# Changing an antibody Fv against a DUF2922 domain-containing protein

Target, a DUF2922 domain-containing protein from Bacillaceae: MPYHIKVYVIGREQPIYESIRDDGDVNKAAKSIDGALTENKIVSFGVMKEDEVLVRSENVTHVEITETSKS

Starting Fv, numbered sequentially along each chain: VH: QVQLVQSGAEVKKPGASVKLSCKASGYTFDEFYIHWVRQAPGQSLEWLGWINPYKGTTQYSQKFQDRVTITRDTSARTSYMELSSLRSGDTAVYFCARLLSYNKSGALGYWGKGTLVTVSS VL: DIQMTQSPDSLAVSLGERATINCKSSQSIFNEIKGVDALAWYQQKPGQPPKVLIYWVSYRASGVPDRFSASGSGTDFTLTISSLQAADVAVYYCHQSEDDPWTFGQGTKVEIK

Predicted structure:
């Protein structure tokens, strides 16, 4: 099932990271992101537009995960 | 500048334990997982586990879970791996390694030189 | 456990020729946080620790020559040495870091023909 991830941080209206996934398990993605933010001072979300996106966990305000084929 | 300096070779008898050390320098110790990986003579690499030095949490390979303990001393910037109930099949070079990037998943970009542990009667 | 299977087990290639190593995972190694397959390649020479060549399928590690490239998706991955040099004689390992236990391929020994 396709879904969209957006990561938001303190002091910024636009997401610091976003990714569109063609297929995947939304619940697994949510658990994985929550676990990473809980366990680490710094989380790498990998590459977005050729740049690695690193975020200090304490600066994340929220994460949006939206299924894109929902009717 | 990242360095992982491992303790010297060990010779042990079956049934004994060994505790190996891995001293890290050149980076912020608690920001990166440390992994322990071994390689028996002529064999592939075998992952033993990791430690998150920030939280002190660990994950072990199921194969070794009853015998392996990975710890850290943050003030000494050192990780330790202890393997108990040694047997001849545990003869291997034991490496510590650090990820290239943050979090648990990724490539092991920095490796110690390895510590040979020989288990013989 | 995710099995990583390399082919071939050994490979003899003439200097300057192309070497190709394949790696197959027994299941998906897609990482949901990073949005990429958690696949790396290592080079190991006798008496040395492994040296990372490629991470996240296709990203070349710093200092790795351009003749090393890699690709793949799903469960099928490939490492290519476009023009083999004497310094490239080594054993090469693929590695997945998505699921515990982390697992390595059995290795591919590359030699000069």
């Amino acid at each position: 099932m396709p879904y969209h991830i957006k990561v938001y941080v303190i002091g910024r209206e636009q997401p610091i990271y976003e990714s569109i996934r063609d297929d995947g398990d939304v619940n697994k993605a949510a658990k994985s992101i929550d676990g990473a933010l809980t366990e680490n001072k710094i989380v790498s979300f990998g590459v977005m537009k050729e740049d690695e996106v690193l975020v200090r966990s304490e600066n994340v305000t929220h994460v949006e995960i939206t299924e894109t084929s929902k009717s | 500048q990242v360095q992982l300096v491992q303790s010297g070779a060990e010779v042990k008898k079956p049934g004994a334990s060994v505790k190996l050390s891995c001293k890290a320098s050149g980076y912020t110790f608690d920001e990166f997982y440390i992994h322990w990986v071994r390689q028996a003579p002529g064999q592939s690499l075998e992952w033993l586990g990791w430690i998150n030095p920030y939280k002190g949490t660990t994950q072990y390979s199921q194969k070794f879970q009853d015998r392996v303990t990975i710890t850290r001393d943050t003030s000494a910037r050192t990780s330790y791996m202890e393997l108990s109930s040694l047997r001849s099949g545990d003869t291997a070079v034991y490496f510590c390694a650090r990820l290239l990037s943050y979090n648990k998943s990724g490539a092991l970009g920095y490796w110690g030189k390895g510590t040979l542990v020989t288990v013989s009667s | 456990d995710i099995q990583m299977t390399q082919s071939p087990d050994s490979l003899a290639v003439s200097l300057g020729e192309r070497a190709t190593i394949n790696c197959k995972s027994s299941q998906s190694i897609f990482n949901e946080i990073k949005g990429v397959d958690a696949l790396a390649w290592y080079q190991q020479k006798p008496g040395q620790p492994p040296k990372v060549l490629i991470y996240w399928v296709s990203y070349r590690a710093s200092g790795v020559p351009d003749r090393f490239s890699a690709s793949g998706s799903g469960t099928d991955f490939t490492l290519t040495i476009s023009s083999l040099q004497a310094a490239d004689v080594a054993v090469y390992y693929c590695h997945q870091s998505e699921d515990d236990p982390w697992t390595f391929g059995q290795g591919t020994k590359v030699e000069i023909k």

All structures and effects described here are computed predictions, and none has been measured.

Candidate 1. Light-chain I33->V/G35->N, both in CDR-L1, is predicted to strengthen binding. V33 keeps the isoleucine's packing on target S32, I33 and F45 and adds A36. Where G35 only grazed target R21, asparagine packs on it and hydrogen bonds to S19. Either change could be responsible, and both enter the current lead.

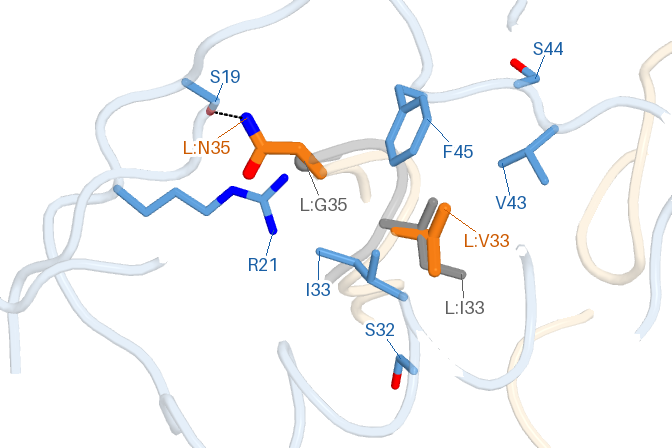
Light-chain I33->V/G35->N near target S19, R21, S32, I33 and F45, with old side chains gray, new ones orange and target residues blue. Dashes in these pictures mark polar contacts in a single prediction; the text goes by what most predictions agree on, which may be fewer bonds.

Candidate 2. Heavy-chain D30->W/K104->T weakens predicted binding. D30, in CDR-H1, forms a salt bridge with target K41, which the uncharged tryptophan hardly reaches. Position 104, in CDR-H3, has no lasting contact either way. The lost charge pair is a plausible cause, though contacts also shift elsewhere.

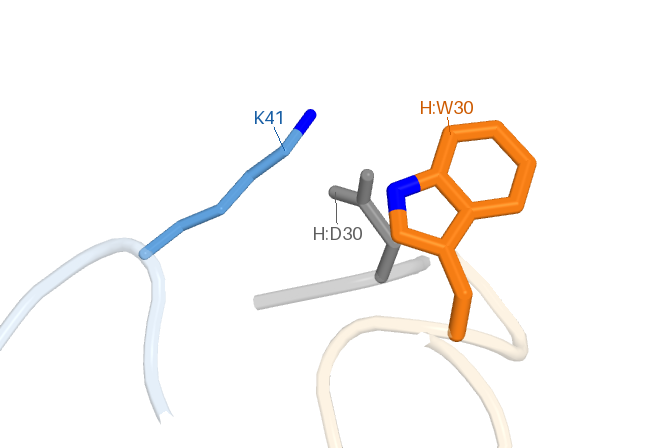
Heavy-chain D30->W beside target K41.

Candidate 3. With heavy-chain E31->Q in CDR-H1, binding is predicted to weaken sharply. E31 packs on target K41 and I42 and makes salt bridges with K41 and R56, whereas the variant cannot be placed reliably on the target. Glutamine is nearly the same shape but neutral, which suggests that the charge matters.

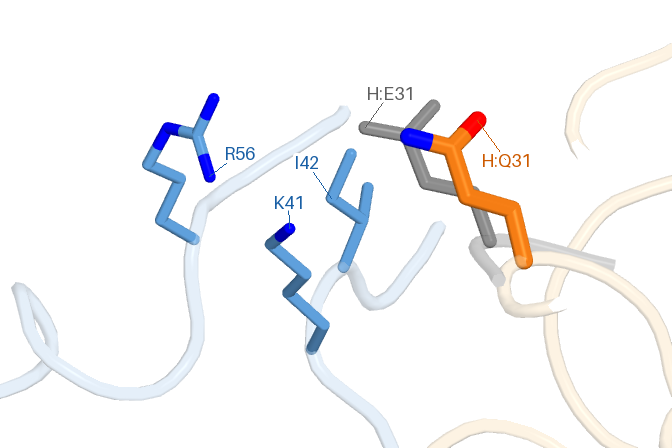
Heavy-chain E31->Q with target K41, I42 and R56.

Candidate 4. Light-chain Y59->M, in CDR-L2, leaves predicted binding essentially unchanged. Tyrosine rests on target loop residue V47, while methionine lies against M48 and K49. One patch of packing seems to substitute for another, and the current lead keeps Y59.

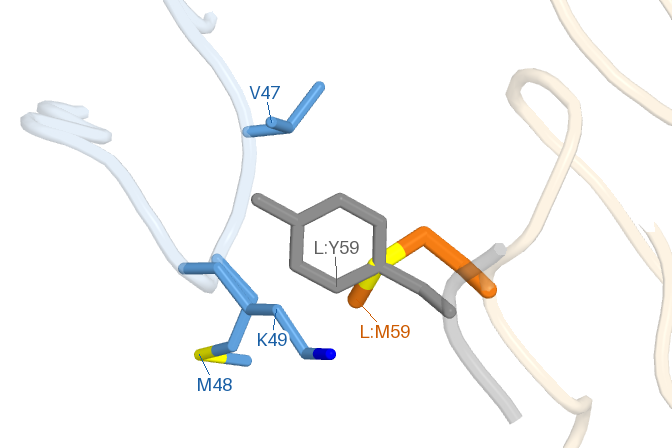
Light-chain Y59->M with target V47, M48 and K49.

Candidate 5. Heavy-chain Y33->N/Y102->V is predicted to weaken binding greatly. In the current lead, Y33 of CDR-H1 hydrogen bonds to target N40, and Y102 of CDR-H3 covers the hydrophobic I42 and L54. No dependable bound structure emerges for the variant. The smaller side chains probably cannot fill in for the rings, but their separate effects are unknown.

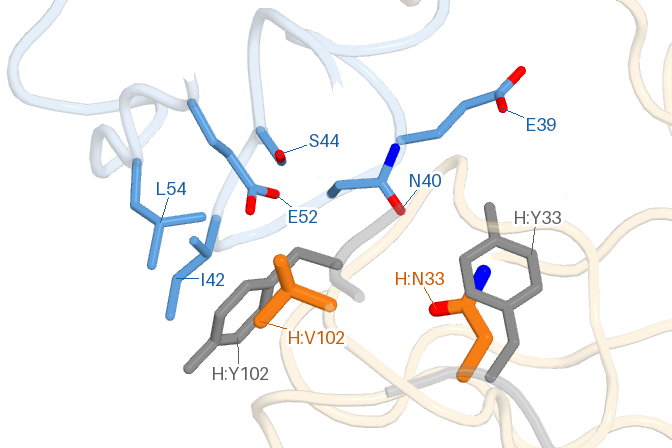
Heavy-chain Y33->N/Y102->V with target E39, N40, I42 and L54.

Candidate 6. A large predicted loss of binding follows heavy-chain E31->Y/N103->S. Y31 still packs on target I42 but gives up the salt bridges to K41 and R56. In CDR-H3, N103 packs on target V43 and hydrogen bonds to the S44 backbone, and the shorter serine holds neither. The salt bridge from heavy-chain D30 goes too, so several losses may add up.

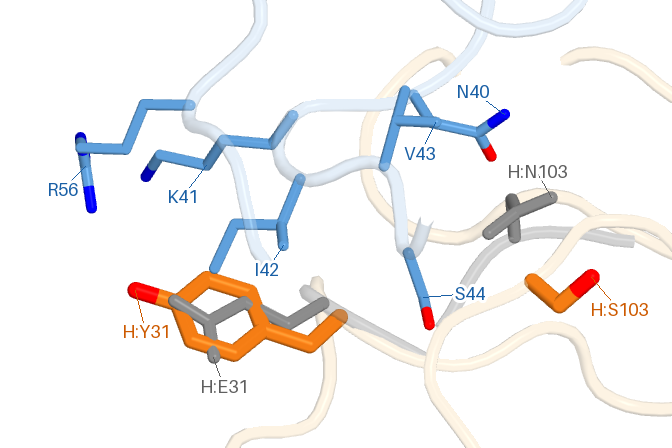
Heavy-chain E31->Y/N103->S with target K41, I42, V43, S44 and R56.

Candidate 7. Heavy-chain D30->E is predicted to weaken binding. Glutamate keeps the negative charge, yet the salt bridge to target K41 disappears and nothing steady replaces it. One extra methylene apparently puts the carboxylate out of position, so a charge pair needs suitable geometry as well.

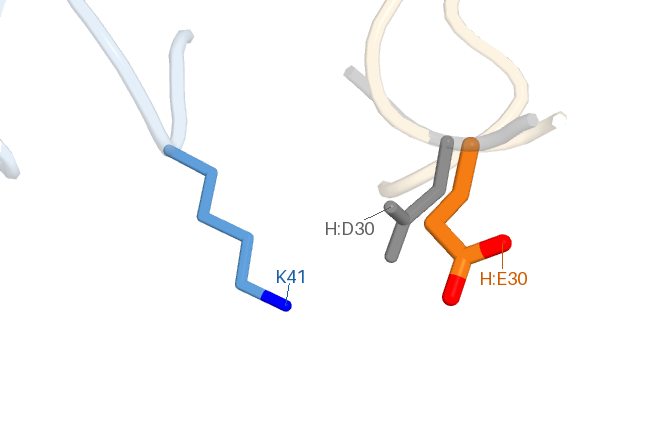
Heavy-chain D30->E beside target K41.

Candidate 8. For heavy-chain Y33->T/Y102->D, the prediction is weaker binding. T33 loses the hydrogen bond to target N40. D102 leaves target I42 and L54, instead packing on S44 and hydrogen bonding to its backbone. That polar contact may be a poor trade for hydrophobic cover, although both tyrosines again change together.

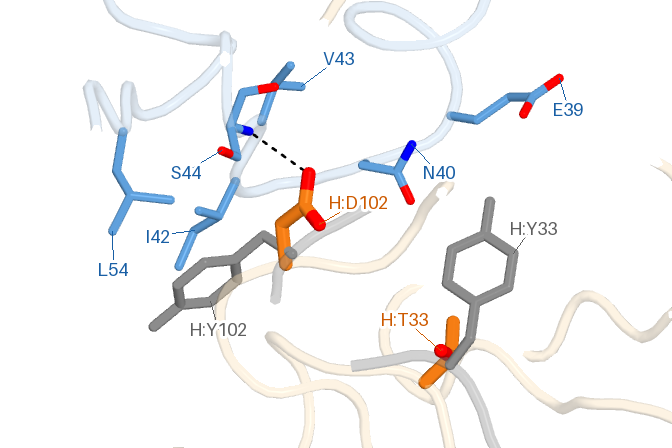
Heavy-chain Y33->T/Y102->D with target N40, I42, S44 and L54.

Candidate 9. Heavy-chain D30->T/E31->D is predicted to weaken binding substantially. T30 only brushes target K41. D31 pairs with that lysine but lacks the glutamate's salt bridge to R56 and its packing on K41 and I42. A single short acid seems unable to do the work of the original pair.

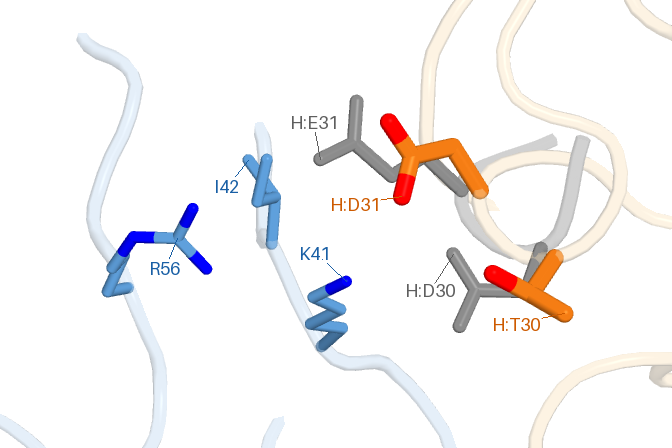
Heavy-chain D30->T/E31->D with target K41, I42 and R56.

Candidate 10. Predicted binding weakens with heavy-chain Y54->G in CDR-H2. The tyrosine lies against target loop residues N40 and K41, and glycine has no side chain to take its place. The lost packing is the likely cause, perhaps along with a more flexible CDR.

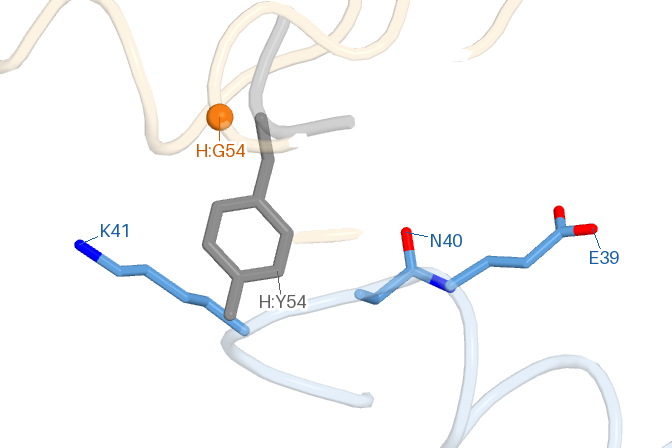
Heavy-chain Y54->G with target E39, N40 and K41.

Candidate 11. Heavy-chain E31->I with light-chain E32->W is predicted to make binding much weaker. I31 loses both salt bridges and scarcely meets target K41 and I42. In CDR-L1, W32 packs on target I5, R21, D25 and A29, but drops the glutamate's polar links to Y3 and R21. Since replacing heavy-chain E31 alone was already very costly, this says little about tryptophan.

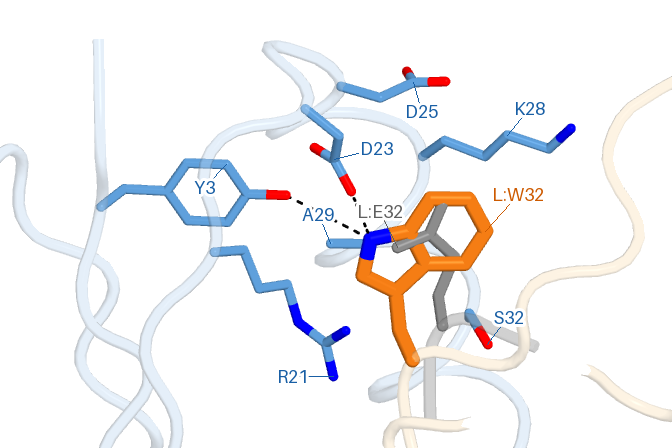
Light-chain E32->W with target Y3, R21, D25, K28 and A29.

Candidate 12. Light-chain E32->Y is predicted to strengthen binding. Tyrosine gives up the salt bridge to target R21 and the hydrogen bond to Y3, but retains its backbone hydrogen bond to R21 and the packing on K28 and A29. It also packs on Y3 and G24 and hydrogen bonds to the D25 backbone. A ring with a polar tip seems to fill this site better, and Y32 joins the current lead.

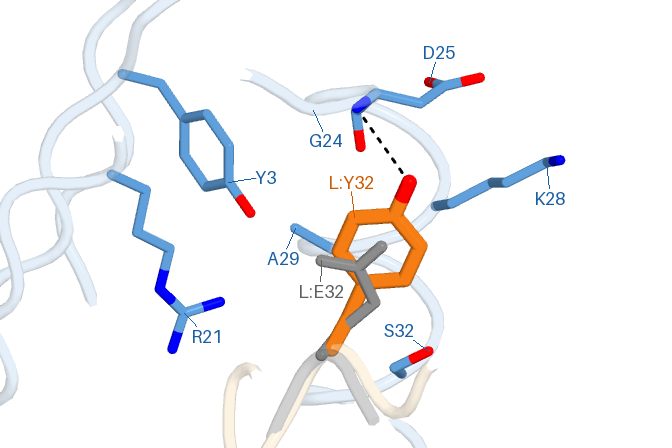
Light-chain E32->Y with target Y3, R21, G24, D25, K28 and A29.

Candidate 13. Light-chain V33->K brings a steep fall in predicted binding. Valine nestles against target S32, I33, A36 and F45. Lysine keeps much of this packing, reaches V43 and gains hydrogen bonds, but puts a long, charged side chain in a largely hydrophobic site. It may also shift the whole Fv, since heavy-chain links to target N40, E52 and R56 vanish.

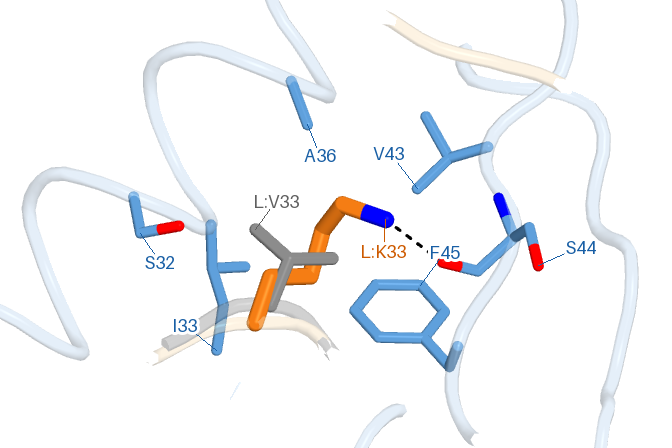
Light-chain V33->K with target S32, I33, A36, V43, S44 and F45.

Candidate 14. Light-chain Y32->G is predicted to weaken binding severely. Glycine removes the side chain that lies against target Y3, G24, K28 and A29 and bonds to the D25 backbone, and the position of the Fv becomes uncertain. This suggests that residue 32 is an anchor.

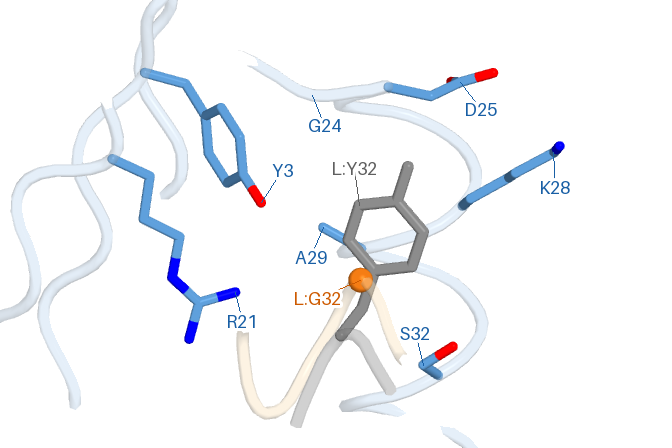
Light-chain Y32->G laid onto the earlier design's pose, with target Y3, R21, G24, D25, K28 and A29.

Candidate 15. Heavy-chain Y33->F with light-chain Y55->M strengthens predicted binding. Without the hydroxyl, F33 trades a hydrogen bond to target N40 for packing on E39 and N40, while heavy-chain N52 and T57 gain hydrogen bonds to E39. In the light-chain framework, Y55 had no lasting contact, but methionine packs on target M48. Either change may contribute, and the current lead takes both.

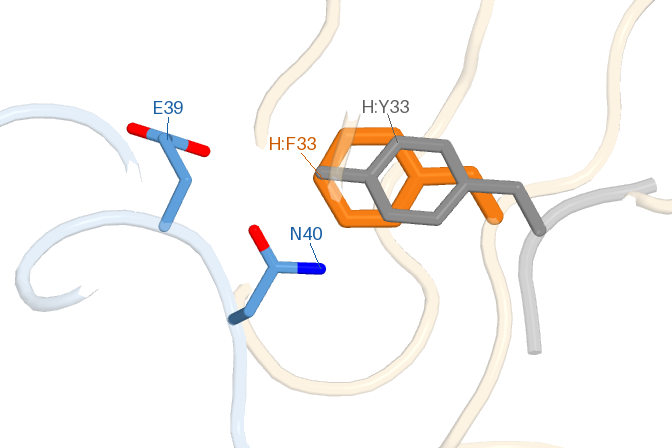
Heavy-chain Y33->F with target E39 and N40.

Candidate 16. Light-chain V33->M is predicted to weaken binding. Methionine still packs on target I33 and F45 and adds A36, but its backbone bonds to R21 and S32 instead of G46. Neighboring light-chain K34 loses its salt bridge to target E52. As with lysine, a long side chain appears to displace the loop, even without a charge.

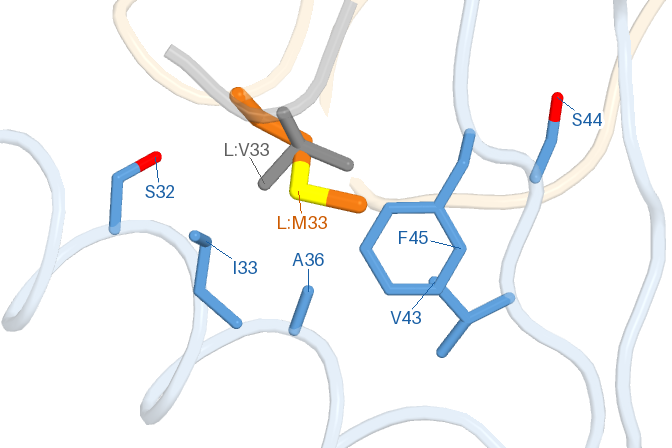
Light-chain V33->M with target S32, I33, A36 and F45.

Candidate 17. Pairing heavy-chain Y102->R with light-chain Y32->H is predicted to weaken binding markedly. R102 keeps target I42 and makes a backbone hydrogen bond to N40, but loses L54. H32 still packs on target Y3, K28 and A29 and adds a hydrogen bond to Y3, yet loses the bonds to R21 and D25. Both replacements may fit less well than tyrosine, and the loss cannot be assigned to one.

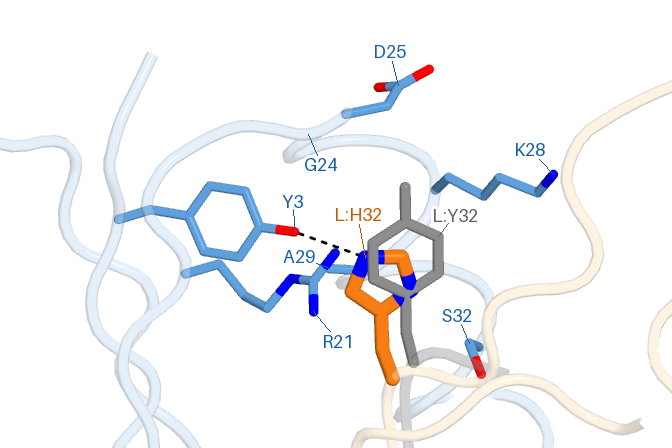
Light-chain Y32->H with target Y3, R21, D25, K28 and A29.

Candidate 18. Weaker binding is predicted for light-chain M55->F. Methionine packs on target M48, whereas phenylalanine, like the original tyrosine, makes no steady contact. Nearby light-chain hydrogen bonds to target S44 and G46 are also lost. A flexible side chain seems to suit this spot better than a rigid ring.

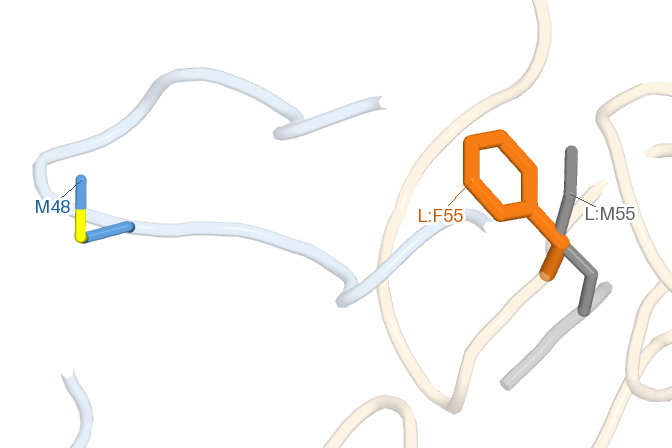
Light-chain M55->F beside target M48.

The best design overall is candidate 15, which carries heavy-chain Y33->F and light-chain E32->Y/I33->V/G35->N/Y55->M. It is predicted to bind far more strongly than the starting Fv, and its interface is modelled with confidence.

Final sequence: VH: QVQLVQSGAEVKKPGASVKLSCKASGYTFDEFFIHWVRQAPGQSLEWLGWINPYKGTTQYSQKFQDRVTITRDTSARTSYMELSSLRSGDTAVYFCARLLSYNKSGALGYWGKGTLVTVSS VL: DIQMTQSPDSLAVSLGERATINCKSSQSIFNYVKNVDALAWYQQKPGQPPKVLIMWVSYRASGVPDRFSASGSGTDFTLTISSLQAADVAVYYCHQSEDDPWTFGQGTKVEIK

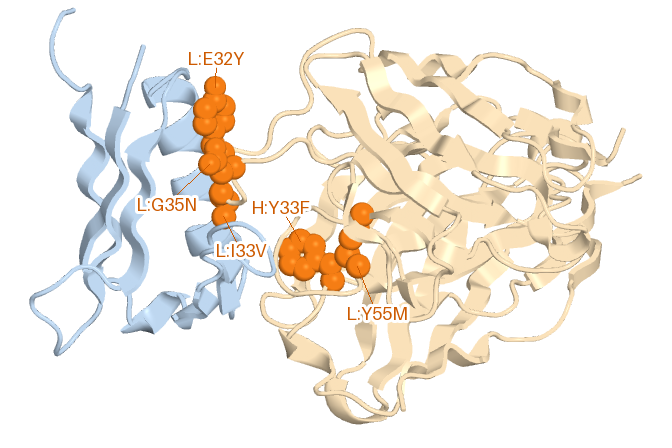
The final complex, with the target pale blue, the binder pale orange and side chains that differ from the start as orange spheres.

On the light chain, the predictions favor tyrosine at 32, packed between target Y3 and helix residues K28 and A29 and bonded to the D25 backbone. They favor a compact hydrophobic residue at 33 against target S32, I33 and F45, and a flexible methionine at 55 against M48. Light-chain N35 beside target R21 belongs to the favored combination, though it was never tried alone. Light-chain 59 accepts either tyrosine or methionine.

On the heavy chain, they favor aspartate at 30 and glutamate at 31 near target K41 and I42. Every candidate that replaces E31 fares far worse, although the final model shows it only packing on I42, so its salt bridges are an uncertain explanation. Aromatic rings are favored at heavy-chain 33 and 54 along target E39 to K41, and at 102 over I42 and L54, with N103 bonding to the S44 backbone. The evidence for 33, 102 and 103 comes only from paired changes.

The predictions argue against neutralizing or resizing the heavy-chain acids, replacing interface rings with small residues, and placing long or charged side chains at light-chain 33.